Client: The target is an AraC family transcriptional regulator from Pseudomonas: MNSDHCTVLATVALKTTGLLKPWQVTTAKRLMLENLDTGITVTEVAQACSLSRSHFTRMFRDTMHVPPQQWMREQRLRKSKELLGGSGMMLAEIALECGFCDQSHFCRTFVKAEGISPQAWQRQASTQTEPLLNQGAHLYSSDATAAIYL

The starting design is a 74-residue minibinder: SELDEDELTELRPEMLKMKKEIFRLYQNSSSPEEREMYVLILLQMSKEMREIFGYASEGDEEADRELYEELLSQ

Co-folded model of the target and the binder:
Amino acid sequence: MNSDHCTVLATVALKTTGLLKPWQVTTAKRLMLENLDTGITVTEVAQACSLSRSHFTRMFRDTMHVPPQQWMREQRLRKSKELLGGSGMMLAEIALECGFCDQSHFCRTFVKAEGISPQAWQRQASTQTEPLLNQGAHLYSSDATAAIYL
Amino acid sequence: SELDEDELTELRPEMLKMKKEIFRLYQNSSSPEEREMYVLILLQMSKEMREIFGYASEGDEEADRELYEELLSQ
């Protein structure tokens, strides 16, 4: 009983000491979200969390289950969908506003995540308010979940 | 290559800031010669960023040609 119990407690304690504290999570997310368009260095976020860059990167990955750069990429895609659905912006402009290197990189990243091009996604979004809504159309619209491919 | 991971991490935001400013200059220019100059600069920066940050992929050259034509048809 006791040696297995001690091992579990030691394992929990080690995991807890290797994770970002709640205030560090809040700080990192806020800084990264505020700077999606031009980005912020991992070093700057780490310093705001009172951590070295290497410790922050490891602890962020262990806390959030993705590396910081991947987390930012996911937020950039989320912002790009908002801009695709509601702006009149060119794809090249949306890419830059969301912090992608260029339109080609944006489109590849988007297709990898959504399964269709930004233009096709935009076309689908502009027609989704039509009365295709009943449950089959809902299933098709919830393929937005399937269009959020990794 | 020539840059380590810390240098790459700090360089990317600066290059994105520069691209956004050049794009803004392109949008605000009425001179066809200036607009083409800005577009060529944007495409060259894209090529450099792909090489530096490892984003290069098949089809980039064709995508750049298509973007060139699109931006200069505005």
């Amino acid at each position: 009983m006791n040696s297995d119990h001690c091992t579990v407690l030691a394992t929990v304690a080690l995991k807890t000491t290797g994770l970002l504290k709640p205030w560090q999570v809040t700080t990192a997310k806020r800084l990264m979200l505020e700077n999606l368009d031009t980005g912020i260095t991992v070093t700057e976020v780490a310093q705001a969390c009172s951590l070295s860059r290497s410790h922050f990167t490891r602890m962020f990955r262990d806390t959030m289950h993705v590396p910081p750069q991947q987390w930012m990429r996911e937020q950039r895609l989320r912002k790009s969908k908002e801009l695709l659905g509601g702006s009149g912006m060119m794809l090249a402009e949306i890419a830059l506003e969301c912090g992608f290197c260029d339109q080609s990189h944006f489109c590849r990243t988007f297709v990898k995540a959504e399964g269709i091009s930004p233009q096709a996604w935009q076309r689908q979004a502009s027609t989704q308010t039509e009365p295709l809504l009943n449950q089959g159309a809902h299933l098709y619209s919830s393929d937005a979940t399937a269009a959020i491919y990794l | 290559s020539e840059l380590d991971e810390d240098e790459l991490t700090e360089l990317r935001p600066e290059m994105l800031k520069m691209k956004k400013e050049i794009f803004r200059l392109y949008q605000n220019s009425s001179s066809p010669e200036e607009r083409e100059m800005y577009v060529l600069i944007l495409l060259q920066m894209s090529k450099e960023m792909r090489e530096i940050f490892g984003y290069a992929s098949e089809g980039d050259e064709e995508a750049d040609r298509e973007l060139y034509e699109e931006l200069l048809s505005q």

Where do they meet?

Consultant: The site includes the target's Asp37 to Thr43 and much of Met90 to Arg108. The binder's first helix runs along Thr38, Leu96 and Glu93; its second helix and the following loop cover Cys101, Asp102 and His105; and its third reaches Ser104 and Met90. All structures and binding changes here are computational predictions, not observations. Each variant is compared with the parent, the best design so far.

Client: What about E5Q+R50E+L71I? The binder's Glu5 has no steady partner, Arg50 forms a salt bridge with the target's Asp102, and Leu71 rests on its Met90.

Consultant: The predicted effect is strongly negative, with no reliable binding pose. Placing a carboxylate opposite Asp102 probably turns attraction into repulsion, though the other mutations may contribute.

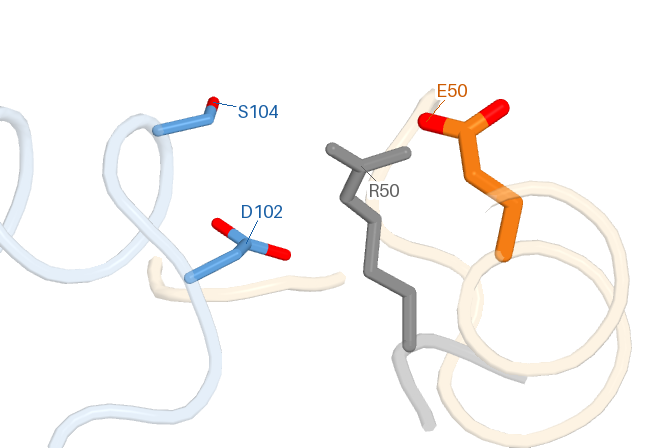
R50E near the target's Asp102 and Ser104, overlaid on the parent's pose, with the old side chain gray, the new one orange and target residues blue. Throughout, dashed lines are the polar contacts of just the one model drawn; the text counts only contacts that most of the models share.

Client: And T9I+Y55H+D60N? Thr9 touches the target's Thr41. Tyr55 lies on its Cys101 and His105, with a backbone hydrogen bond to Arg108, while Asp60 bonds to Ser104 and pairs with Arg108.

Consultant: It scores far below the parent, and no dependable complex emerges. A smaller ring and a lost charge may weaken the same patch together.

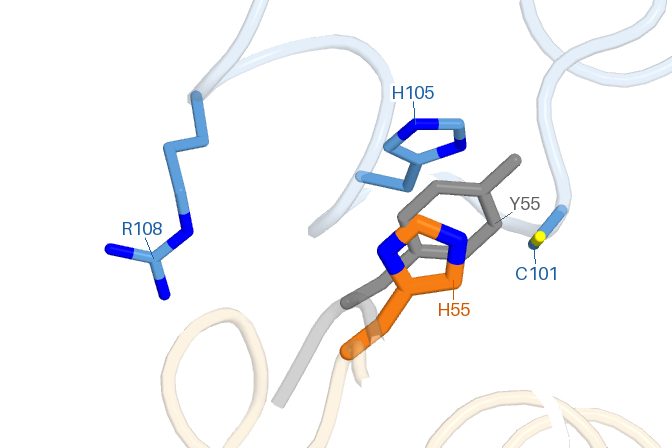
Y55H beside the target's Cys101, His105 and Arg108.

Client: In R12M+K17E, Arg12 hydrogen-bonds to the target's Gly99 backbone, close to the like-charged Arg76, and Lys17 leans on its Thr38.

Consultant: The pair is computed to be unfavorable. Met12 reaches the target's Cys101, but Glu17 only grazes Thr38. Losing the backbone bond, or adding negative charge near an acidic stretch, may outweigh any relief from repulsion.

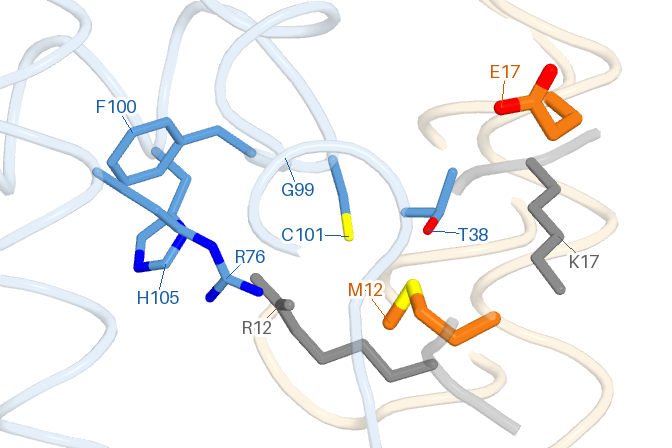
R12M and K17E with the target's Thr38, Arg76, Gly99 and Cys101.

Client: How does F23V+D60N+Q74K fare? Phe23 covers the target's Glu93 and Leu96, Asp60 holds its Ser104 and Arg108, and Gln74 touches its Met90.

Consultant: It is predicted to be very damaging, leaving the binder's placement uncertain. Valine is probably too short to replace the ring, and the salt bridge at position 60 is removed as well.

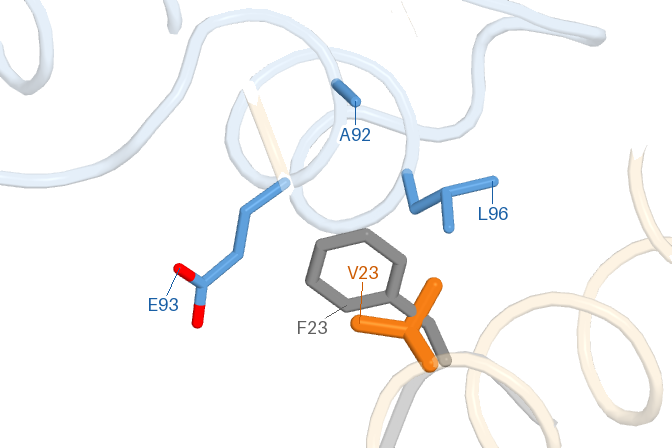
F23V by the target's Ala92, Glu93 and Leu96, overlaid on the parent's pose.

Client: Take E10D+S46D. Glu10 brushes the target's Thr41, and Ser46 sits against its Asp102.

Consultant: This scores below the parent. Asp10 packs against Thr41 and gains a salt bridge to the target's Arg53, and the binder's Tyr55 bonds to Asp102. But Asp46 sets a negative charge beside Asp102, which plausibly cancels those gains and more.

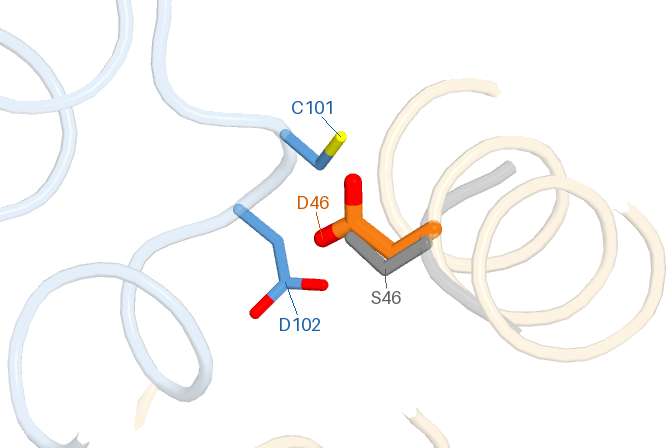
S46D next to the target's Cys101 and Asp102.

Client: What of Q27H+D60N? Gln27 hydrogen-bonds to the target's Glu93, and Asp60 links its Ser104 and Arg108.

Consultant: The predicted effect is negative. His27 keeps its bond, while Asn60 hardly reaches either partner. The binder's Ser57 picks up a bond to Arg108, and its Gln74 leaves the target's Met90. All three variants containing D60N lose ground, suggesting that the charge matters, though none isolates it.

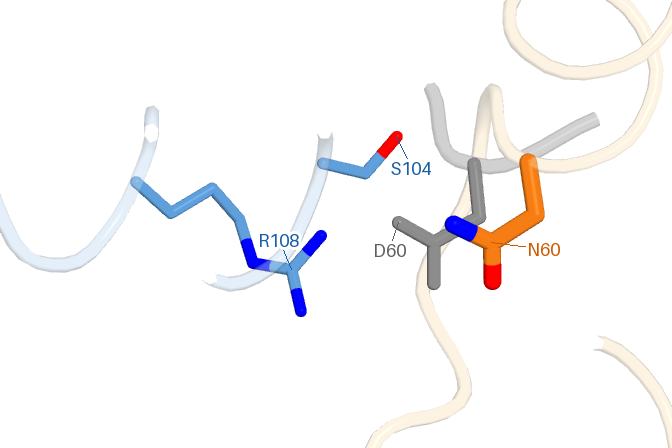
D60N with the target's Ser104 and Arg108.

Client: For E5R+D6E+E70K, Glu5 and Asp6 have no lasting contacts, and Glu70 lies against the target's Met90.

Consultant: That is computed to be highly unfavorable. None of the new side chains finds a steady partner, and the binder's Thr9 leaves the target's Thr41. The two charge reversals may matter, but the contacts hardly explain so large a drop.

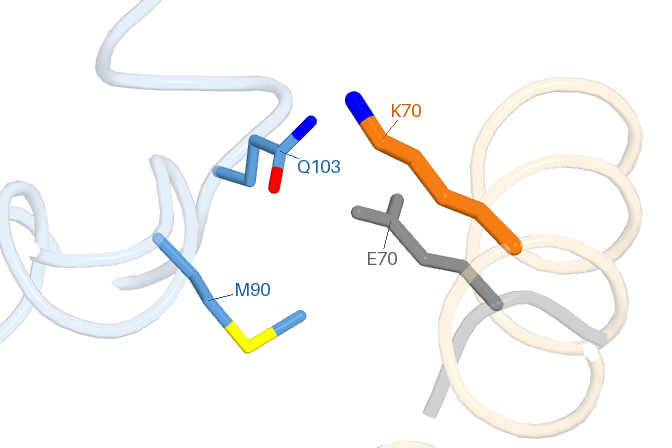
E70K near the target's Met90 and Gln103.

Client: Consider K17D+Y55W. Lys17 contacts the target's Thr38, and Tyr55 its Cys101, His105 and Arg108.

Consultant: The variant scores well below the parent. Both replacements keep those contacts, yet the binder's Thr9 and Leu16 let go of the target's Thr41 and Thr38, respectively. Aspartate may unsettle the first helix, or the larger ring may shift its seating.

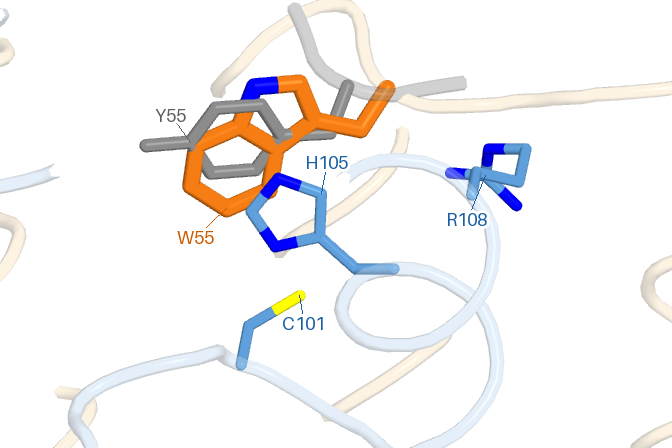
Y55W against the target's Cys101, His105 and Arg108.

Client: What happens with K20V+F23V? Lys20 forms salt bridges with the target's Asp37 and Glu97, and Phe23 rests on its Glu93 and Leu96.

Consultant: It is predicted to be severely damaging, with no credible pose. Valine supplies neither the charge nor the broad ring, and it is a poor helix former, so the middle of the first helix probably loses its hold.

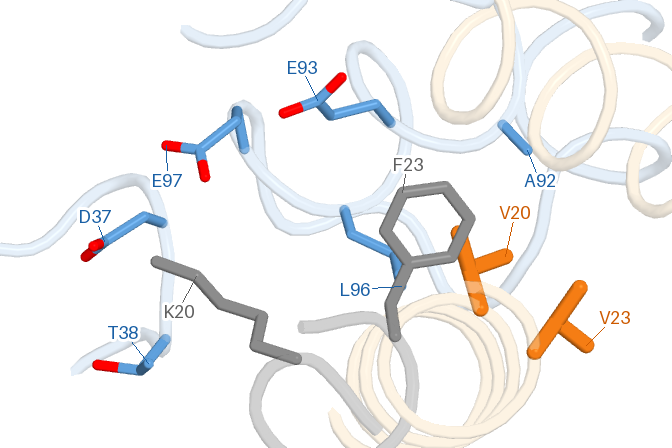
K20V and F23V with the target's Asp37, Glu93, Leu96 and Glu97, overlaid on the parent's pose.

Client: And E5D+A63Q? Glu5 has no regular contact, and Ala63 just grazes the target's Ser104.

Consultant: The combination is computed to be unfavorable. Gln63 packs against Ser104 and hydrogen-bonds to it, while Asp5 skims the target's Gln69. These added contacts leave the decline unexplained.

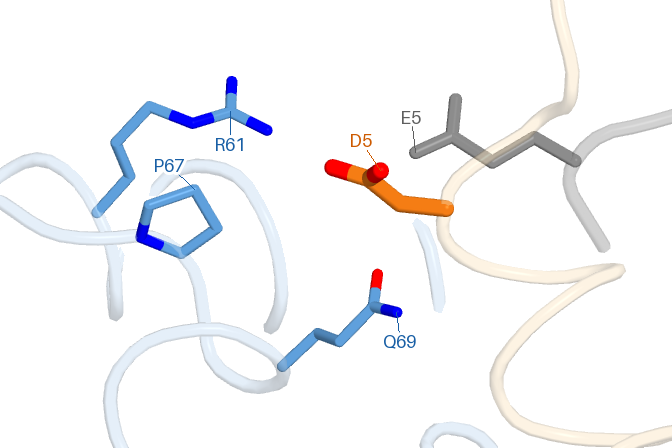
E5D near the target's Arg61, Pro67 and Gln69, with the old binder overlaid on the new pose.

Client: In L16R+F23M+M49S, Leu16 nestles against the target's Thr38 and Gly99, Phe23 against its Glu93 and Leu96, and Met49 against its Cys101.

Consultant: The predicted effect is sharply negative, and the complex is no longer well defined. Several packing residues change at once: arginine may be too long for its space, methionine lacks a flat face, and serine has little reach.

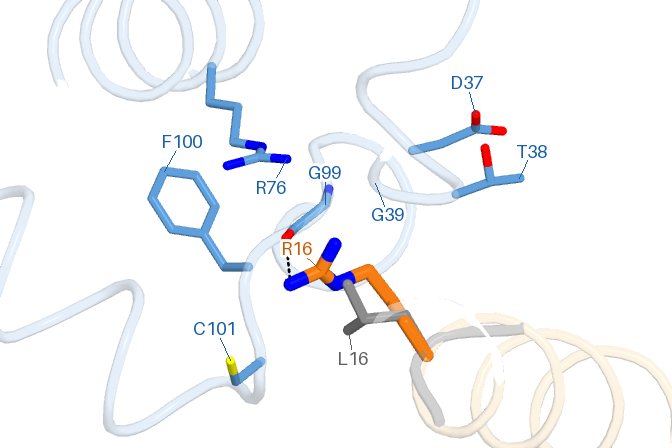
L16R among the target's Thr38, Arg76, Gly99 and Cys101.

Client: How about P13F+L71Q? Pro13 sits on the target's Gly39, and Leu71 on its Met90.

Consultant: It scores below the parent. Phe13 spreads over the target's Asp37, Thr38, Gly39 and Arg76, while Gln71 merely brushes Gln103. The binder shifts: its Asp6 gains the target's Thr41 and Thr43, but Leu16 and Lys17 lose Thr38, and Lys20 loses Glu97. The bulky ring may displace the helix just as the grip on Met90 weakens.

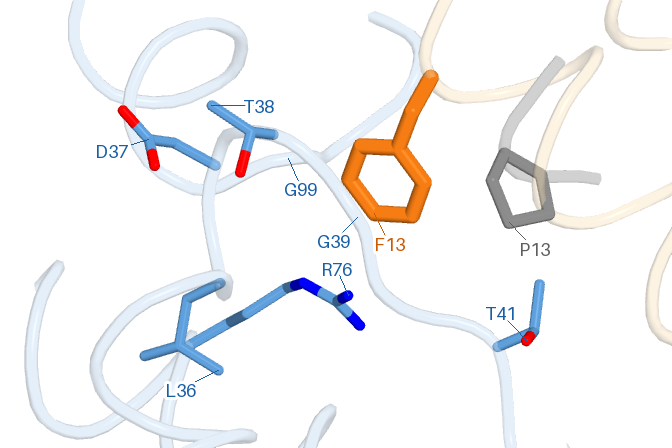
P13F with the target's Asp37, Thr38, Gly39 and Arg76.

Client: What about E5Q+D6Q+F23W? Glu5 and Asp6 lack steady partners, and Phe23 covers the target's Glu93 and Leu96.

Consultant: This is predicted to be tolerated, about level with the parent, which stays in place. Trp23 keeps both contacts and adds the target's Ala92. Gln6 grazes its Arg53, and the binder's Thr9 loses Thr41. Position 23 seems to accommodate a larger aromatic ring.

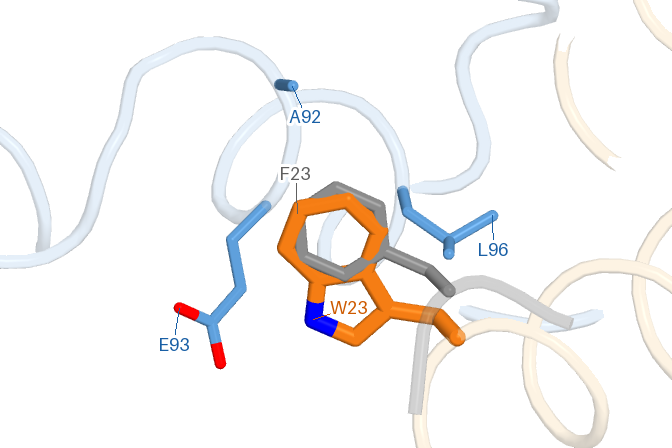
F23W over the target's Ala92, Glu93 and Leu96.

Client: With D6E+K19Q, Asp6 has no fixed partner, while Lys19 lies along the target's Leu96 and bonds to its Cys101 backbone.

Consultant: It is computed to be unfavorable. Gln19 preserves both interactions and Glu6 stays free, so the contacts offer no explanation. Lysine's positive charge may simply suit this acidic region.

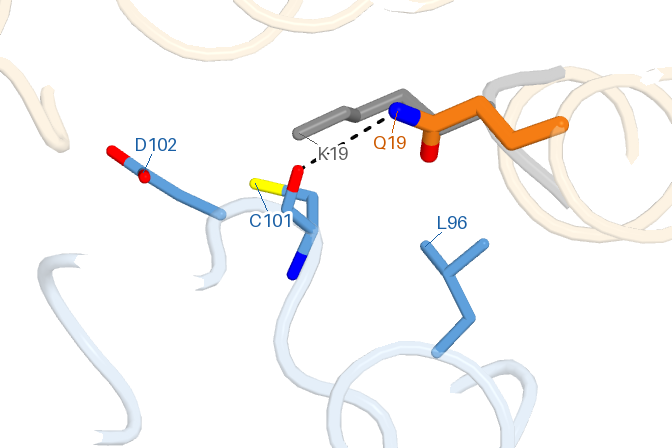
K19Q beside the target's Leu96, Cys101 and Asp102.

Client: Then E10T+Q27E+L71I? Glu10 lightly touches the target's Thr41, Gln27 bonds to its Glu93, and Leu71 meets its Met90.

Consultant: It scores far below the parent, without a trustworthy pose. Glu27 would face another carboxylate at Glu93, a likely source of repulsion. L71I also appeared in an earlier variant that lost its pose, so it may share the blame.

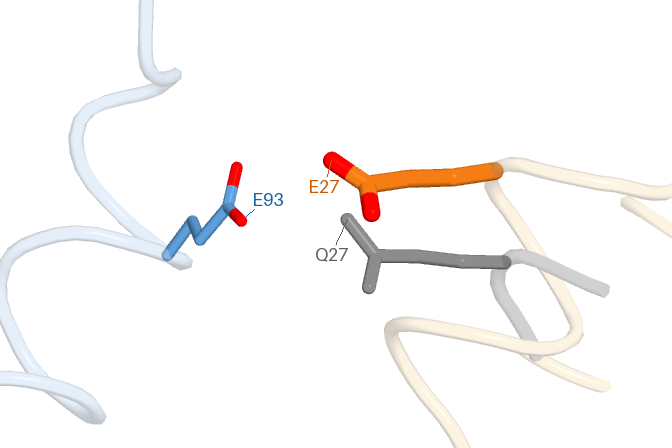
Q27E opposite the target's Glu93.

Client: And R12N+F23E+E70T? Arg12 bonds to the target's Gly99 backbone near Arg76, Phe23 lies on its Glu93 and Leu96, and Glu70 on its Met90.

Consultant: This is predicted to be heavily damaging, and no convincing arrangement is found. F23E is the natural suspect, since it swaps a nonpolar ring for a negative charge beside Glu93, but the mutations cannot be separated.

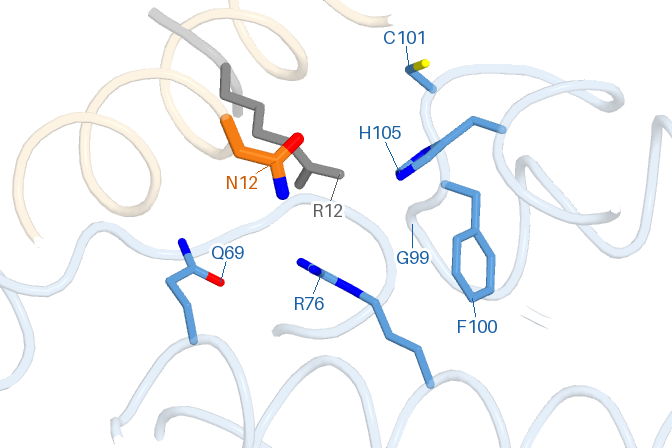
R12N near the target's Arg76, Gly99 and Cys101.

Client: What does P13I+L67T do? Pro13 touches the target's Gly39, and Leu67 its Ala92.

Consultant: The predicted effect is strongly positive, and this becomes the parent. Ile13 contacts the target's Thr38, Gly39 and Ile40, while Thr67 only skims Ala92 and Gln103. The binder's Asp6 gains packing on Thr41 and a bond to Thr43, though its Glu70 leaves Met90. Isoleucine may fit where phenylalanine was too bulky, and it restores the backbone NH that proline lacks. Still, L67T could contribute.

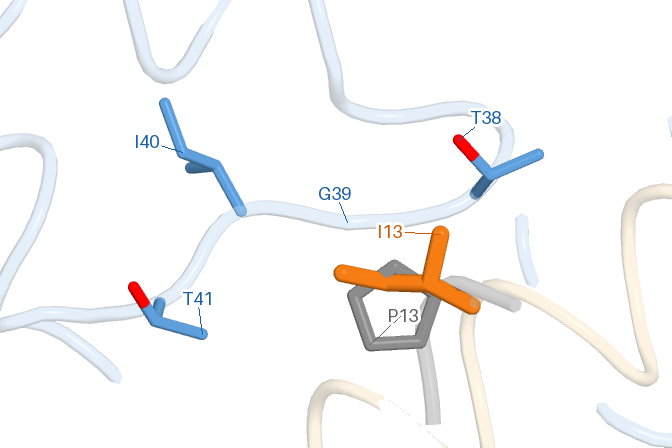
P13I against the target's Thr38, Gly39, Ile40 and Thr41.

Client: On that parent, how does R12N+L16Q+S46G fare? Arg12 bonds to the target's Gly99 backbone near Arg76, Leu16 rests on its Thr38 and Gly99, and Ser46 on its Asp102.

Consultant: It is computed to be favorable and is carried forward. Asn12 bonds to the Thr38 backbone. Gln16 keeps leucine's packing and adds bonds to the backbone of the target's Gly99 and Phe100, while Gly46 hardly touches Cys101 and Asp102.

Elsewhere, the binder's Thr9, Lys19 and Lys20 gain the target's Ile40, Phe100 backbone and Leu96, respectively, while Ile13 loses Ile40 and Lys17 loses Thr38. Neutral amides probably suit this exposed backbone and avoid repulsion from Arg76. R12N's presence here also suggests that it was not the main problem alongside F23E.

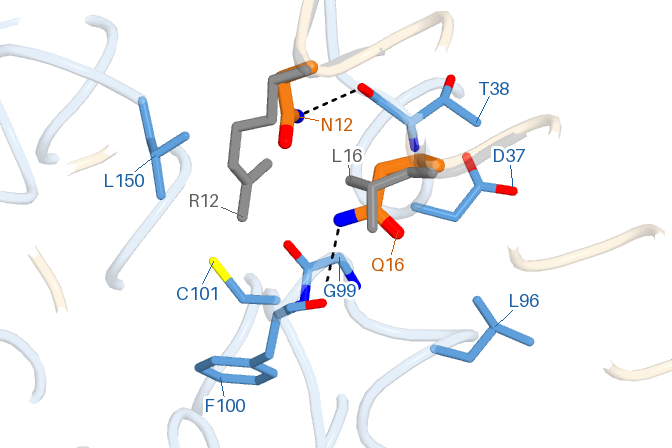
R12N and L16Q with the target's Thr38, Gly99, Phe100 and Cys101.

Client: Which design is best overall?

Consultant: The one carrying R12N+P13I+L16Q+S46G+L67T, which scores far above the start and has a confidently predicted interface. Its sequence is: SELDEDELTELNIEMQKMKKEIFRLYQNSSSPEEREMYVLILLQMGKEMREIFGYASEGDEEADRETYEELLSQ

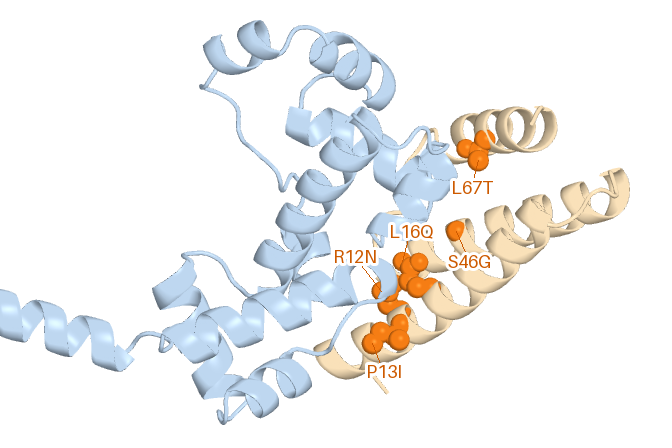
The whole final complex, with the target pale blue, the binder pale orange and side chains that differ from the start as orange spheres.

Client: So what does this target want from a binder?

Consultant: Every variant combines mutations, so individual preferences are inferences. On the binder's first helix, the predictions favor a medium-sized nonpolar residue at 13 against the target's Thr38 and Gly39, and neutral amides at 12 and 16 to bond with its backbone. They also favor lysines at 19 and 20 for the acidic surface around Leu96, an aromatic ring at 23, and a hydrogen-bond donor at 27 for Glu93.

Farther along, they favor a small, uncharged residue at 46, and keeping the binder's Met49 and Tyr55 on the target's Cys101, Arg50 opposite Asp102, Asp60 opposite Arg108, and Leu71 on Met90.

They disfavor acidic side chains at 17, 23, 27, 46 and 50, loss of the charge at 60, and a bulky ring at 13. Extra contacts alone do not ensure better predicted binding, especially when they come with a charge clash or displace the first helix.